# Fitting a minibinder to the helices of FliG

A histidine sits at the end of a short helix in our target, a bacterial protein containing the C-terminal domain of the flagellar motor switch protein FliG. Around it lies a largely helical surface where isoleucines and leucines mingle with polar side chains. The binder facing this surface is a helical minibinder of 94 residues.

The target sequence: MANFNHQVPNKNLTGLEILANIMQHCTPQTNRNIMSGLQASMPDIVSKLRQKIITFEDLAYADSRGIQKLIKMVNMRDLAIAVVGCSEALVKNIAQNLSQNRMADFKSEITLVGQVSQNNVYEARDRIMSIVLELIESRDLFINRPGSD

The starting binder: SLLEKFLKKNSGKKAKKAKIYYEKLSQIKKNPKKQIKNYIDANFSKVKSKKVKKFVKELDKLSLDELKMLFTIYLVNGGDPEKAVDIFKELKKQ

The predicted pose of the binder on its target:
Amino acid sequence: MANFNHQVPNKNLTGLEILANIMQHCTPQTNRNIMSGLQASMPDIVSKLRQKIITFEDLAYADSRGIQKLIKMVNMRDLAIAVVGCSEALVKNIAQNLSQNRMADFKSEITLVGQVSQNNVYEARDRIMSIVLELIESRDLFINRPGSD
Amino acid sequence: SLLEKFLKKNSGKKAKKAKIYYEKLSQIKKNPKKQIKNYIDANFSKVKSKKVKKFVKELDKLSLDELKMLFTIYLVNGGDPEKAVDIFKELKKQ
Repeated sequence: MANFNHQVPNKNLTGLEILANIMQHCTPQTNRNIMSGLQASMPDIVSKLRQKIITFEDLAYADSRGIQKLIKMVNMRDLAIAVVGCSEALVKNIAQNLSQNRMADFKSEITLVGQVSQNNVYEARDRIMSIVLELIESRDLFINRPGSD
Repeated sequence: SLLEKFLKKNSGKKAKKAKIYYEKLSQIKKNPKKQIKNYIDANFSKVKSKKVKKFVKELDKLSLDELKMLFTIYLVNGGDPEKAVDIFKELKKQ
């Protein structure tokens, strides 16, 4: 098992790792409030928390086999909503891992999405991220962010 | 315990999250009281509310159980210090 704590002193990082783990399951609004509160007195902690919290955009850096597993578990409509406003890199990583039939379904759902609220996008991303986090825990999906160190 | 009191009064997703967060905070081994107090202080001290400011001055008097519960309440209620103080005080009155 990889030990994510081996590169940093265990003393402060143990509390930081637990806080990051909790925040991974909090809403984006809650996390914005927590980080805003910490920024003035603990800016180094905020910086490290941002590096440790996995977001939807990080799927741009997920392994192909992990993305394929995710795609099998998600609703194509949710995926189409969730990618609204995402980087080309993320959309490309998803598209490269779809079969021709699923790609057609995905493109069809994107066309049908039309106007969606930002809350609808967040809700779709949160549903997909629940699955992503499960896959990471089971070692079925891996994310390798550039400069995550 | 304060967690048990909270779980009696709350149900659904909030109660499940609170139990999980409280238990995770219990896994902090080195200086848990100091670390949790520091997280609370950092987030509560910037709030302009007189009620919250007065409460923050008394953080040193709280037990580890109380600090874990206070921070758990804060986390499950949107990261809102004023709401957390209100709910925490109400919980202790029971």

All the structures here are predictions, and every verdict on binding is computed from them rather than measured. A script chooses the changes. Each candidate is built on, and compared with, the best design so far, which we call the template.

## Around the target's H25 and I22

Does changing the binder's K17→H improve or worsen predicted binding? Neither; it looks neutral. K17, on the binder's second helix, only grazes the target's H25, and the histidine that replaces it finds no lasting partner. There seems to be little to lose at this position in the starting design, which remains the template.

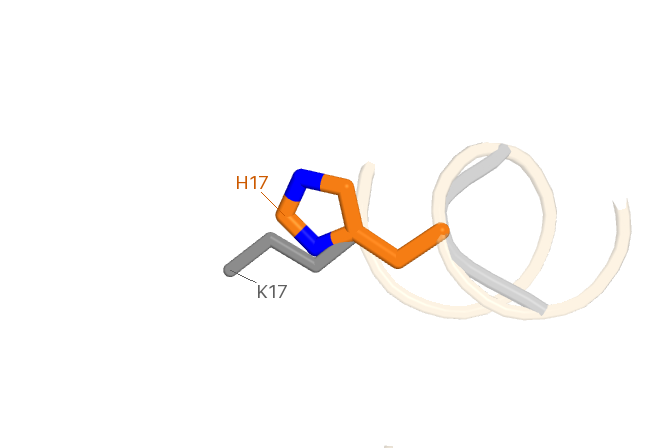
K17→H with the old binder laid onto the new pose and no target residue near enough to draw; in these close-ups the old side chain is gray, the new one orange and target residues blue. These views use one predicted model apiece and draw its polar contacts as dashes; the description keeps to bonds found in a majority of the models.

Does L25→E leave the binder's predicted affinity intact? No, it drops sharply. The binder's L25, farther along the same helix, rests against the target's I22. With glutamate there, the model cannot place the binder with any certainty. A likely reason is that a carboxylate pressed against isoleucine gives up its water and gets no polar partner in return. The template keeps its leucine.

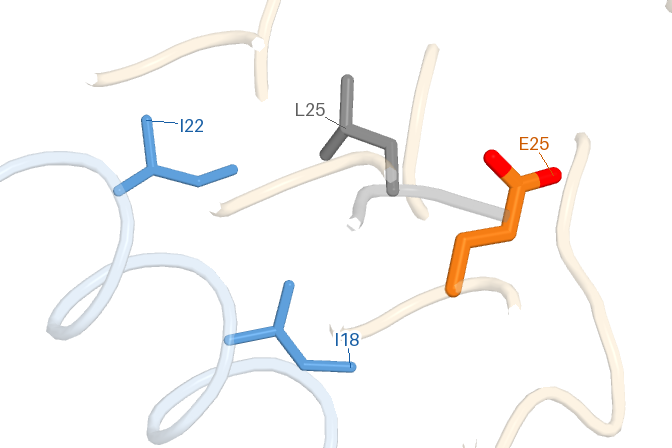
L25→E laid onto the earlier pose, beside the target's I18 and I22.

What is the verdict on K30→R, Q35→N and L75→T together: tighter, looser or the same? Much looser, by prediction. The binder's K30 lies in a loop with no regular target contact, and Q35, on the third helix, just brushes the target's G15 and L16. L75, on the fifth helix, is more involved, lying against the target's I22 and I34. Putting a small, partly polar threonine there is the natural suspect, but the changes arrive together and yield no reliable complex to inspect. None is kept.

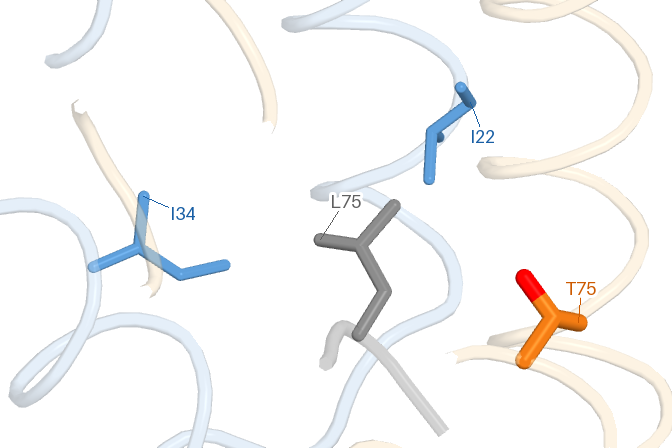
L75→T laid onto the earlier pose, with the target's I22 and I34.

Can a candidate with L25→N, K30→F and A42→L out-bind the template? No, it is predicted to fall far short, with no convincing docked arrangement. Asparagine puts a polar amide where the binder's L25 met the target's I22, echoing the glutamate swap. Meanwhile, leucine adds bulk where the third helix's A42 touched the target's L38, and phenylalanine lands in a loop position that had no partner. We cannot divide the blame, and the template stands.

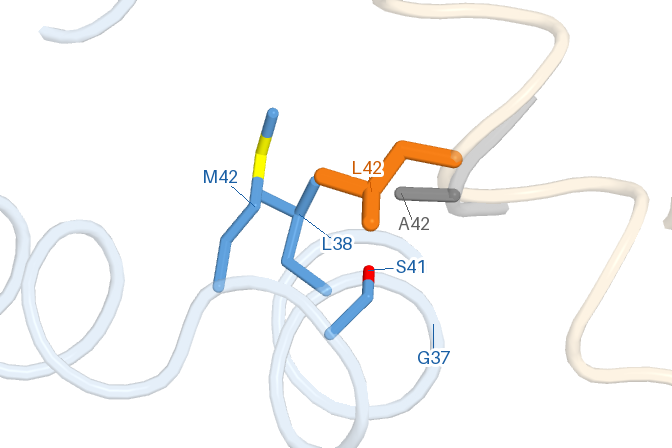
A42→L laid onto the earlier pose, near the target's G37, L38, S41 and M42.

Is predicted binding preserved with K17→A, K24→E and A42→I? No, it is greatly reduced. The binder's K24 had hydrogen bonded to the target's N21 while lying along N21 and I22. Glutamate is shorter and oppositely charged, so it may serve neither purpose. But K17's light touch on the target's H25 is also at stake, as is A42's fit against L38, and the new complex is too uncertain to show which matters. All three changes are discarded.

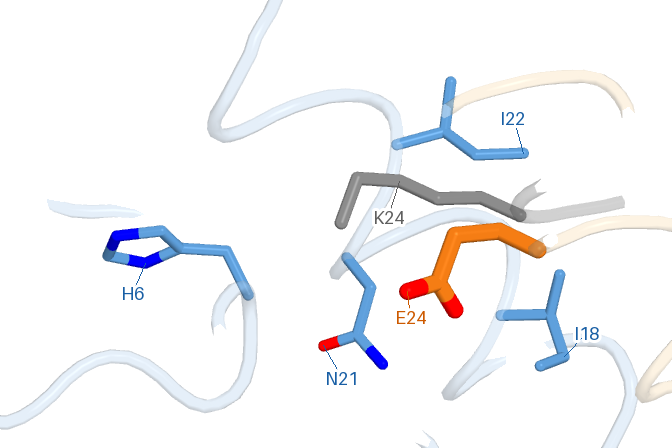
K24→E with the target's H6, I18, N21 and I22.

## Between the target's I22 and I34

Is L75→K a help, a hindrance or neither? A major hindrance in the prediction. This change stands alone, so the loss of a well-defined complex belongs to binder position 75. Leucine bridges the target's I22 and I34. Lysine has a greasy stem, but it ends in a charge that is probably costly to bury between those isoleucines. Leucine stays.

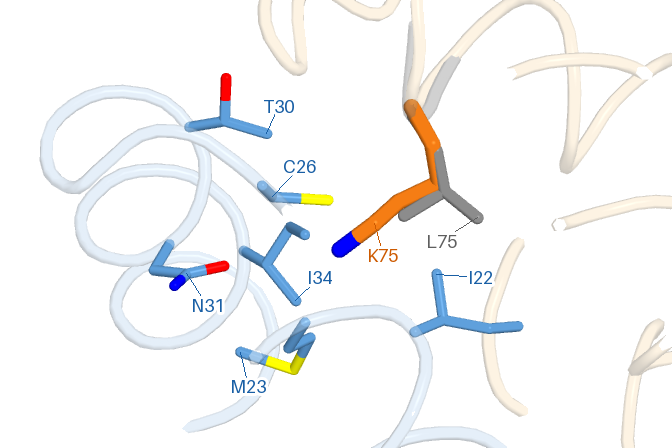
L75→K laid onto the earlier pose, among target residues including I22, C26, T30 and I34.

Does G79→R strengthen or weaken modelled binding? It weakens it greatly. The binder's G79 sits in the loop after the fifth helix, skimming the target's T30 and N33, and with arginine the model finds no dependable fit. Glycine lets a backbone come close to another surface and turn in ways other residues resist. Arginine may crowd the target, distort the loop or both, and it is not carried forward.

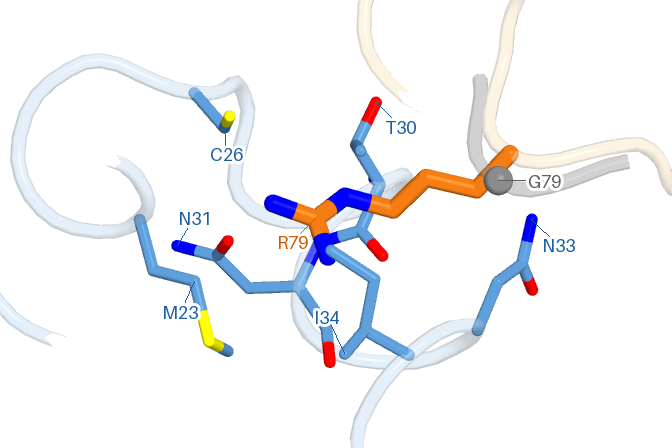
G79→R laid onto the earlier pose, with nearby target residues including T30, N31, N33 and I34.

Does predicted affinity survive L25→I? Yes, it is about the same. Isoleucine meets the target's I22 just as the binder's leucine did. Set beside the glutamate result, this suggests that the position needs hydrocarbon of roughly this size and is less particular about branching. A tie leaves the template as it is.

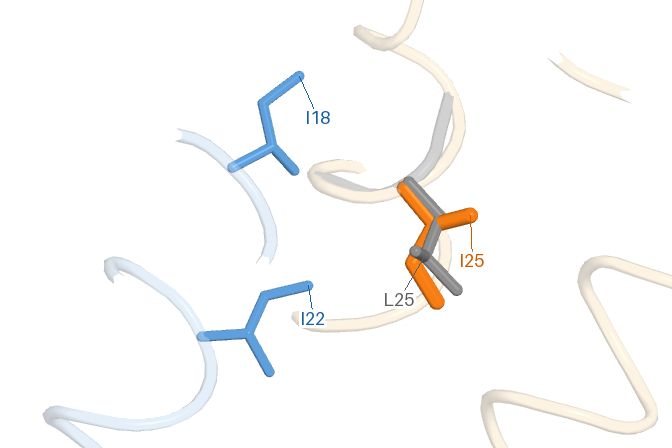
L25→I next to the target's I18 and I22.

## The target helix from N33 to L38, and its neighbors

Does N43→Y make for tighter, looser or unchanged binding? Far looser, the model says, and it no longer settles on a trustworthy complex. The binder's N43, on the third helix, lies against the target's G37. Because glycine has no side chain, the two helices can approach closely here, and a tyrosine ring plausibly needs more room than they leave. The change is dropped.

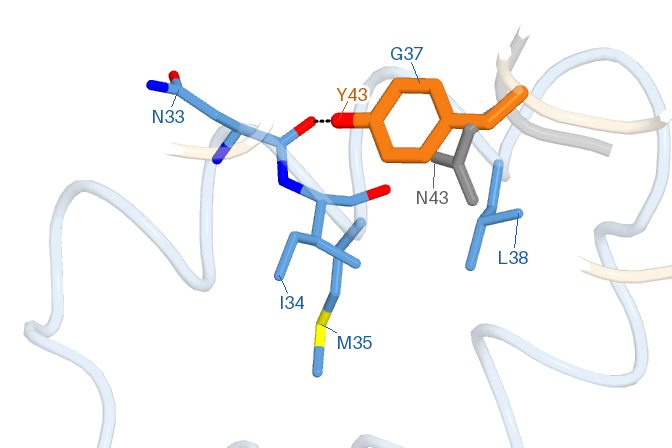
N43→Y beside the target's N33, I34, M35, G37 and L38.

Can L75→Q out-bind the template? No, its computed binding is far weaker, and its position on the target is unresolved. Glutamine is uncharged and not much larger than leucine, yet it fares like lysine. Charge alone therefore seems not to be the problem. The target's I22 and I34 appear to want a nonpolar partner, which the template's L75 continues to supply.

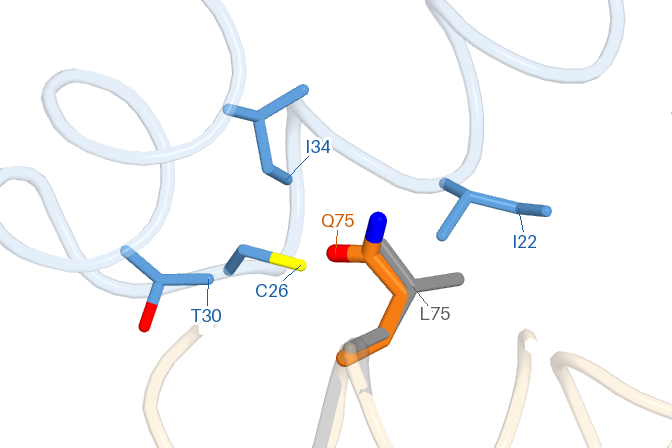
L75→Q laid onto the earlier pose, with the target's I22, C26, T30 and I34.

Is binding preserved with N31→F, K46→Q and L75→N? No, it is predicted to fall steeply, again without a credible complex. The binder's N31 is a loop residue with no consistent target contact. K46, on the third helix, had hydrogen bonded to the target's S36, including its backbone, and leaned on G37; glutamine has less reach. Still, another polar replacement for L75 against I22 and I34 could account for the result by itself, so we learn little about the other changes. The template is unaltered.

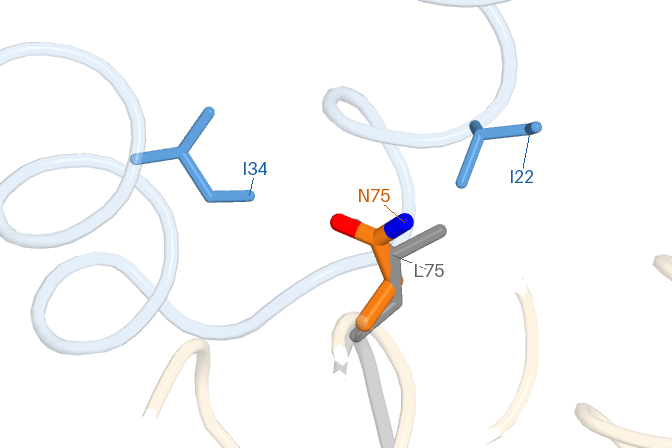
L75→N laid onto the earlier pose, facing the target's I22 and I34.

Would you call Y39→W a help, a hindrance or neither? A help, according to the prediction. From the binder's third helix, Y39 touches the target's G15, L19 and M42. Tryptophan retains these contacts and also reaches L38. Its broader ring system probably covers more of the nonpolar surface spanning the two target helices. This candidate becomes the template.

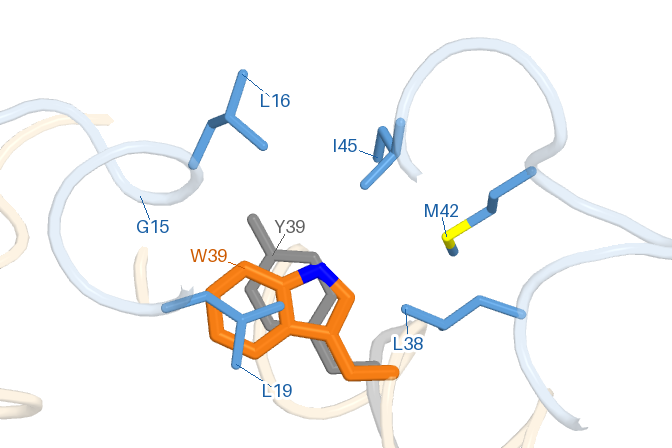
Y39→W among the target's G15, L16, L19, L38, M42 and I45.

## The target's L38, H25 and D126

Do K13→F, A42→V and N43→V together improve or worsen predicted binding? They improve it by a wide margin. K13, on the binder's second helix, had no stable partner, whereas F13 lies against the target's E123 and D126. On the third helix, V42 keeps alanine's contact with the target's L38, and V43 joins it there, where asparagine had faced G37. Compact valines seem well suited to a leucine in a spot where tyrosine, at position 43, may have been too large.

Unchanged binder residues adjust too. K17 now hydrogen bonds to the backbone of the target's H25 and forms a salt bridge with D126, while I20 settles against H25. In exchange, the binder's I28 leaves the target's G15, and N38 and W39 let go of M42. No single change can claim the gain, and all three enter the new template.

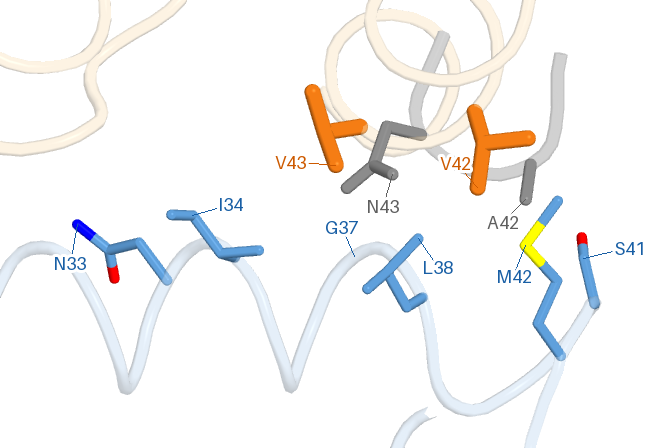
A42→V and N43→V along the target's N33, I34, G37, L38, S41 and M42.

Is predicted affinity intact after F13→R, Y21→F and K24→L? No, it drops. All three lie on the binder's second helix. R13 loses phenylalanine's hold on the target's E123 and D126. F21 still touches I22, H25 and C26, but without tyrosine's hydroxyl it loses the hydrogen bond to H25's backbone. L24 retains I22 while giving up N21 and H25, and the binder's I20 also slips off H25. The binder's I28 and N38 regain the target's G15 and M42, apparently without making up the difference. The template holds.

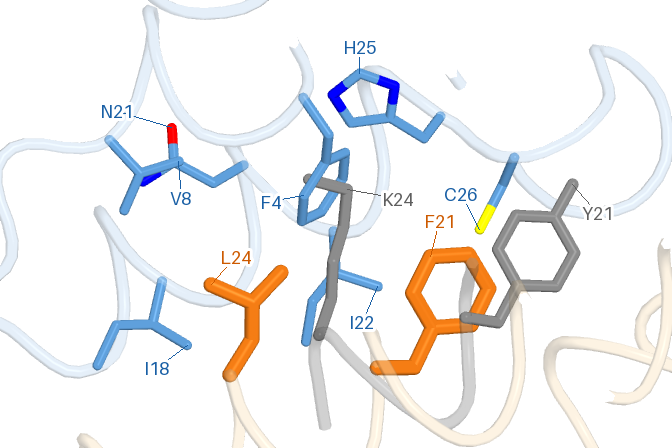
Y21→F and K24→L, with target residues including N21, I22, H25 and C26.

Tighter, looser or the same with F13→R, Y21→F and K46→P? Looser, as modelled. This time the binder's R13 forms a salt bridge with the target's D126, but it also approaches the positively charged R127, which may offset the benefit. F21 again lacks the hydrogen bond to the target's H25, and I20 again loses touch with that histidine. Proline, an awkward residue in a helix, gives up K46's contacts with the target's S36 and G37. This candidate and the previous one share F13→R and Y21→F, which casts suspicion on the pair without separating them. Nothing is adopted.

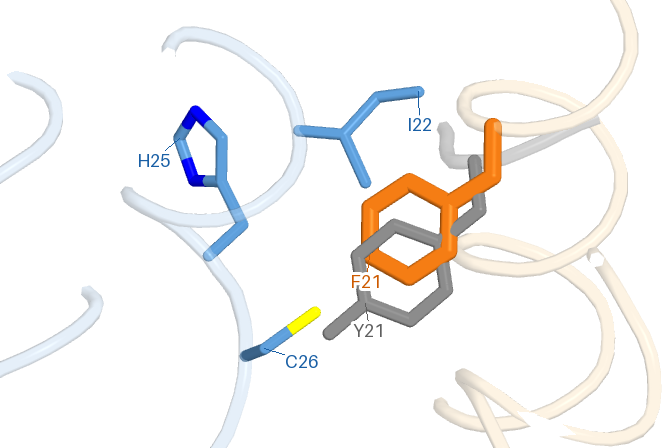
Y21→F against the target's I22, H25 and C26.

Can K17→R, K24→M and K46→Y out-bind the template? No, the candidate is predicted to be far weaker. The binder's R17 keeps the hydrogen bond to the target's H25 backbone but, despite its charge, loses the salt bridge to D126. M24 stays against N21 and I22 but leaves H25. Y46 covers S36 and G37 without lysine's hydrogen bond.

Elsewhere, the binder's F13 parts from D126 and I20 from H25, while I28 picks up the target's G15 and V42 picks up S41. The accumulated losses around H25 and D126 may explain the drop, and the template keeps all three lysines.

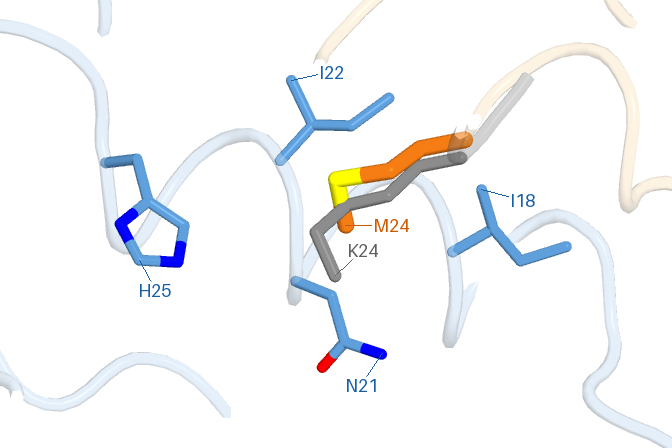
K24→M beside the target's I18, N21, I22 and H25.

## The binder's third helix and the target's N33

Is predicted binding preserved with I36→V? Yes, essentially. Position 36 is on the binder's third helix, but neither isoleucine nor valine engages the target in a sustained way. Trimming one carbon appears to leave the interface undisturbed. With no gain, the template keeps I36.

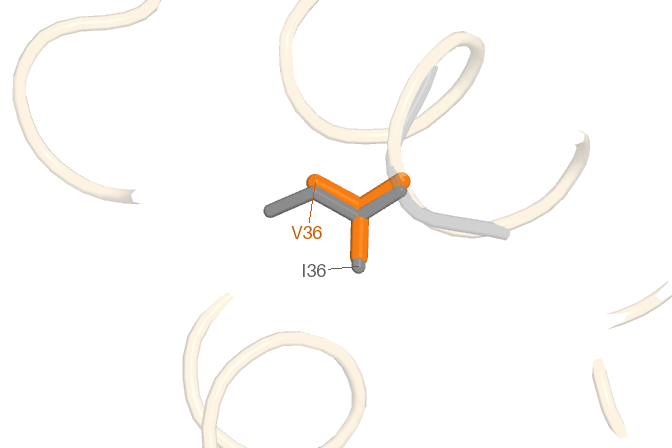
I36→V, with no target residue close enough to draw.

Are K17→S, W39→L and G78→R a help, a hindrance or neither? A large hindrance to computed binding, and the binder shifts on the target. S17 loses lysine's links to the target's H25 and D126. L39 still meets L19 but no longer covers G15. In the binder's loop, R78 preserves glycine's backbone hydrogen bond to the target's N33 and adds a contact with Q29.

With the shift, the binder's F13 trades D126 for T27, V42 trades L38 for M42, and K46 trades G37 for S41. Shortening the side chains at 17 and 39 plausibly loosens the original fit, though arginine's share cannot be isolated. These changes are not kept.

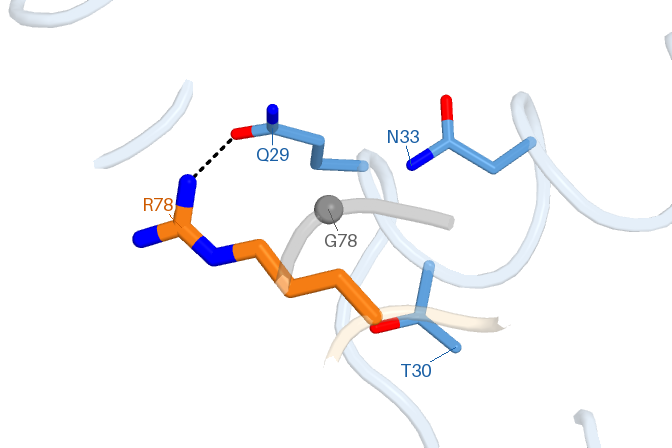
G78→R near the target's Q29, T30 and N33.

## What this target wants

The best design overall carries K13→F, Y39→W, A42→V and N43→V. It is predicted to bind far better than the starting binder, with a confidently modelled interface.

Its sequence: SLLEKFLKKNSGFKAKKAKIYYEKLSQIKKNPKKQIKNWIDVVFSKVKSKKVKKFVKELDKLSLDELKMLFTIYLVNGGDPEKAVDIFKELKKQ

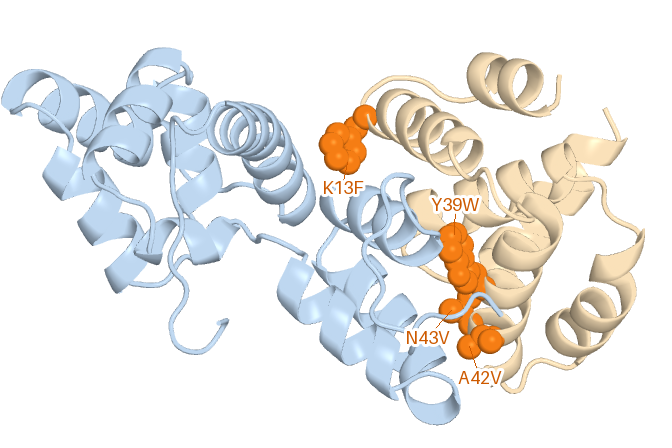
The final complex, with the target pale blue, the binder pale orange and the side chains that differ from the start as orange spheres.

The predictions favor a nonpolar center. Binder position 25 suits leucine or isoleucine against the target's I22, and position 75 favors leucine, which ends up against I22 and C26. Tryptophan outperforms tyrosine at 39, over the target's G15 and L19. The binder's I28, F71 and Y74 meet the target's I18, L19 and I34 respectively, though none was varied. The favored combination also sets compact valines at 42 and 43 against the target's L38, and phenylalanine at 13 against E123 and D126.

Around that center, the best prediction has polar groups with specific partners. The binder's K16 and K17 pair with the target's D126, K17 and Y21 hydrogen bond to the backbone of H25, and K46 bonds to S36. The binder's I20 and K24 also lie against H25, while the backbones of G78 and G79 bond to the target's N33. Support for the individual side chains here comes mostly from modelled contacts and grouped changes, so it is less certain.

What the predictions most clearly disfavor is a charged or polar side chain at binder positions 25 and 75, a bulky ring at 43, and arginine in place of the glycine at 79.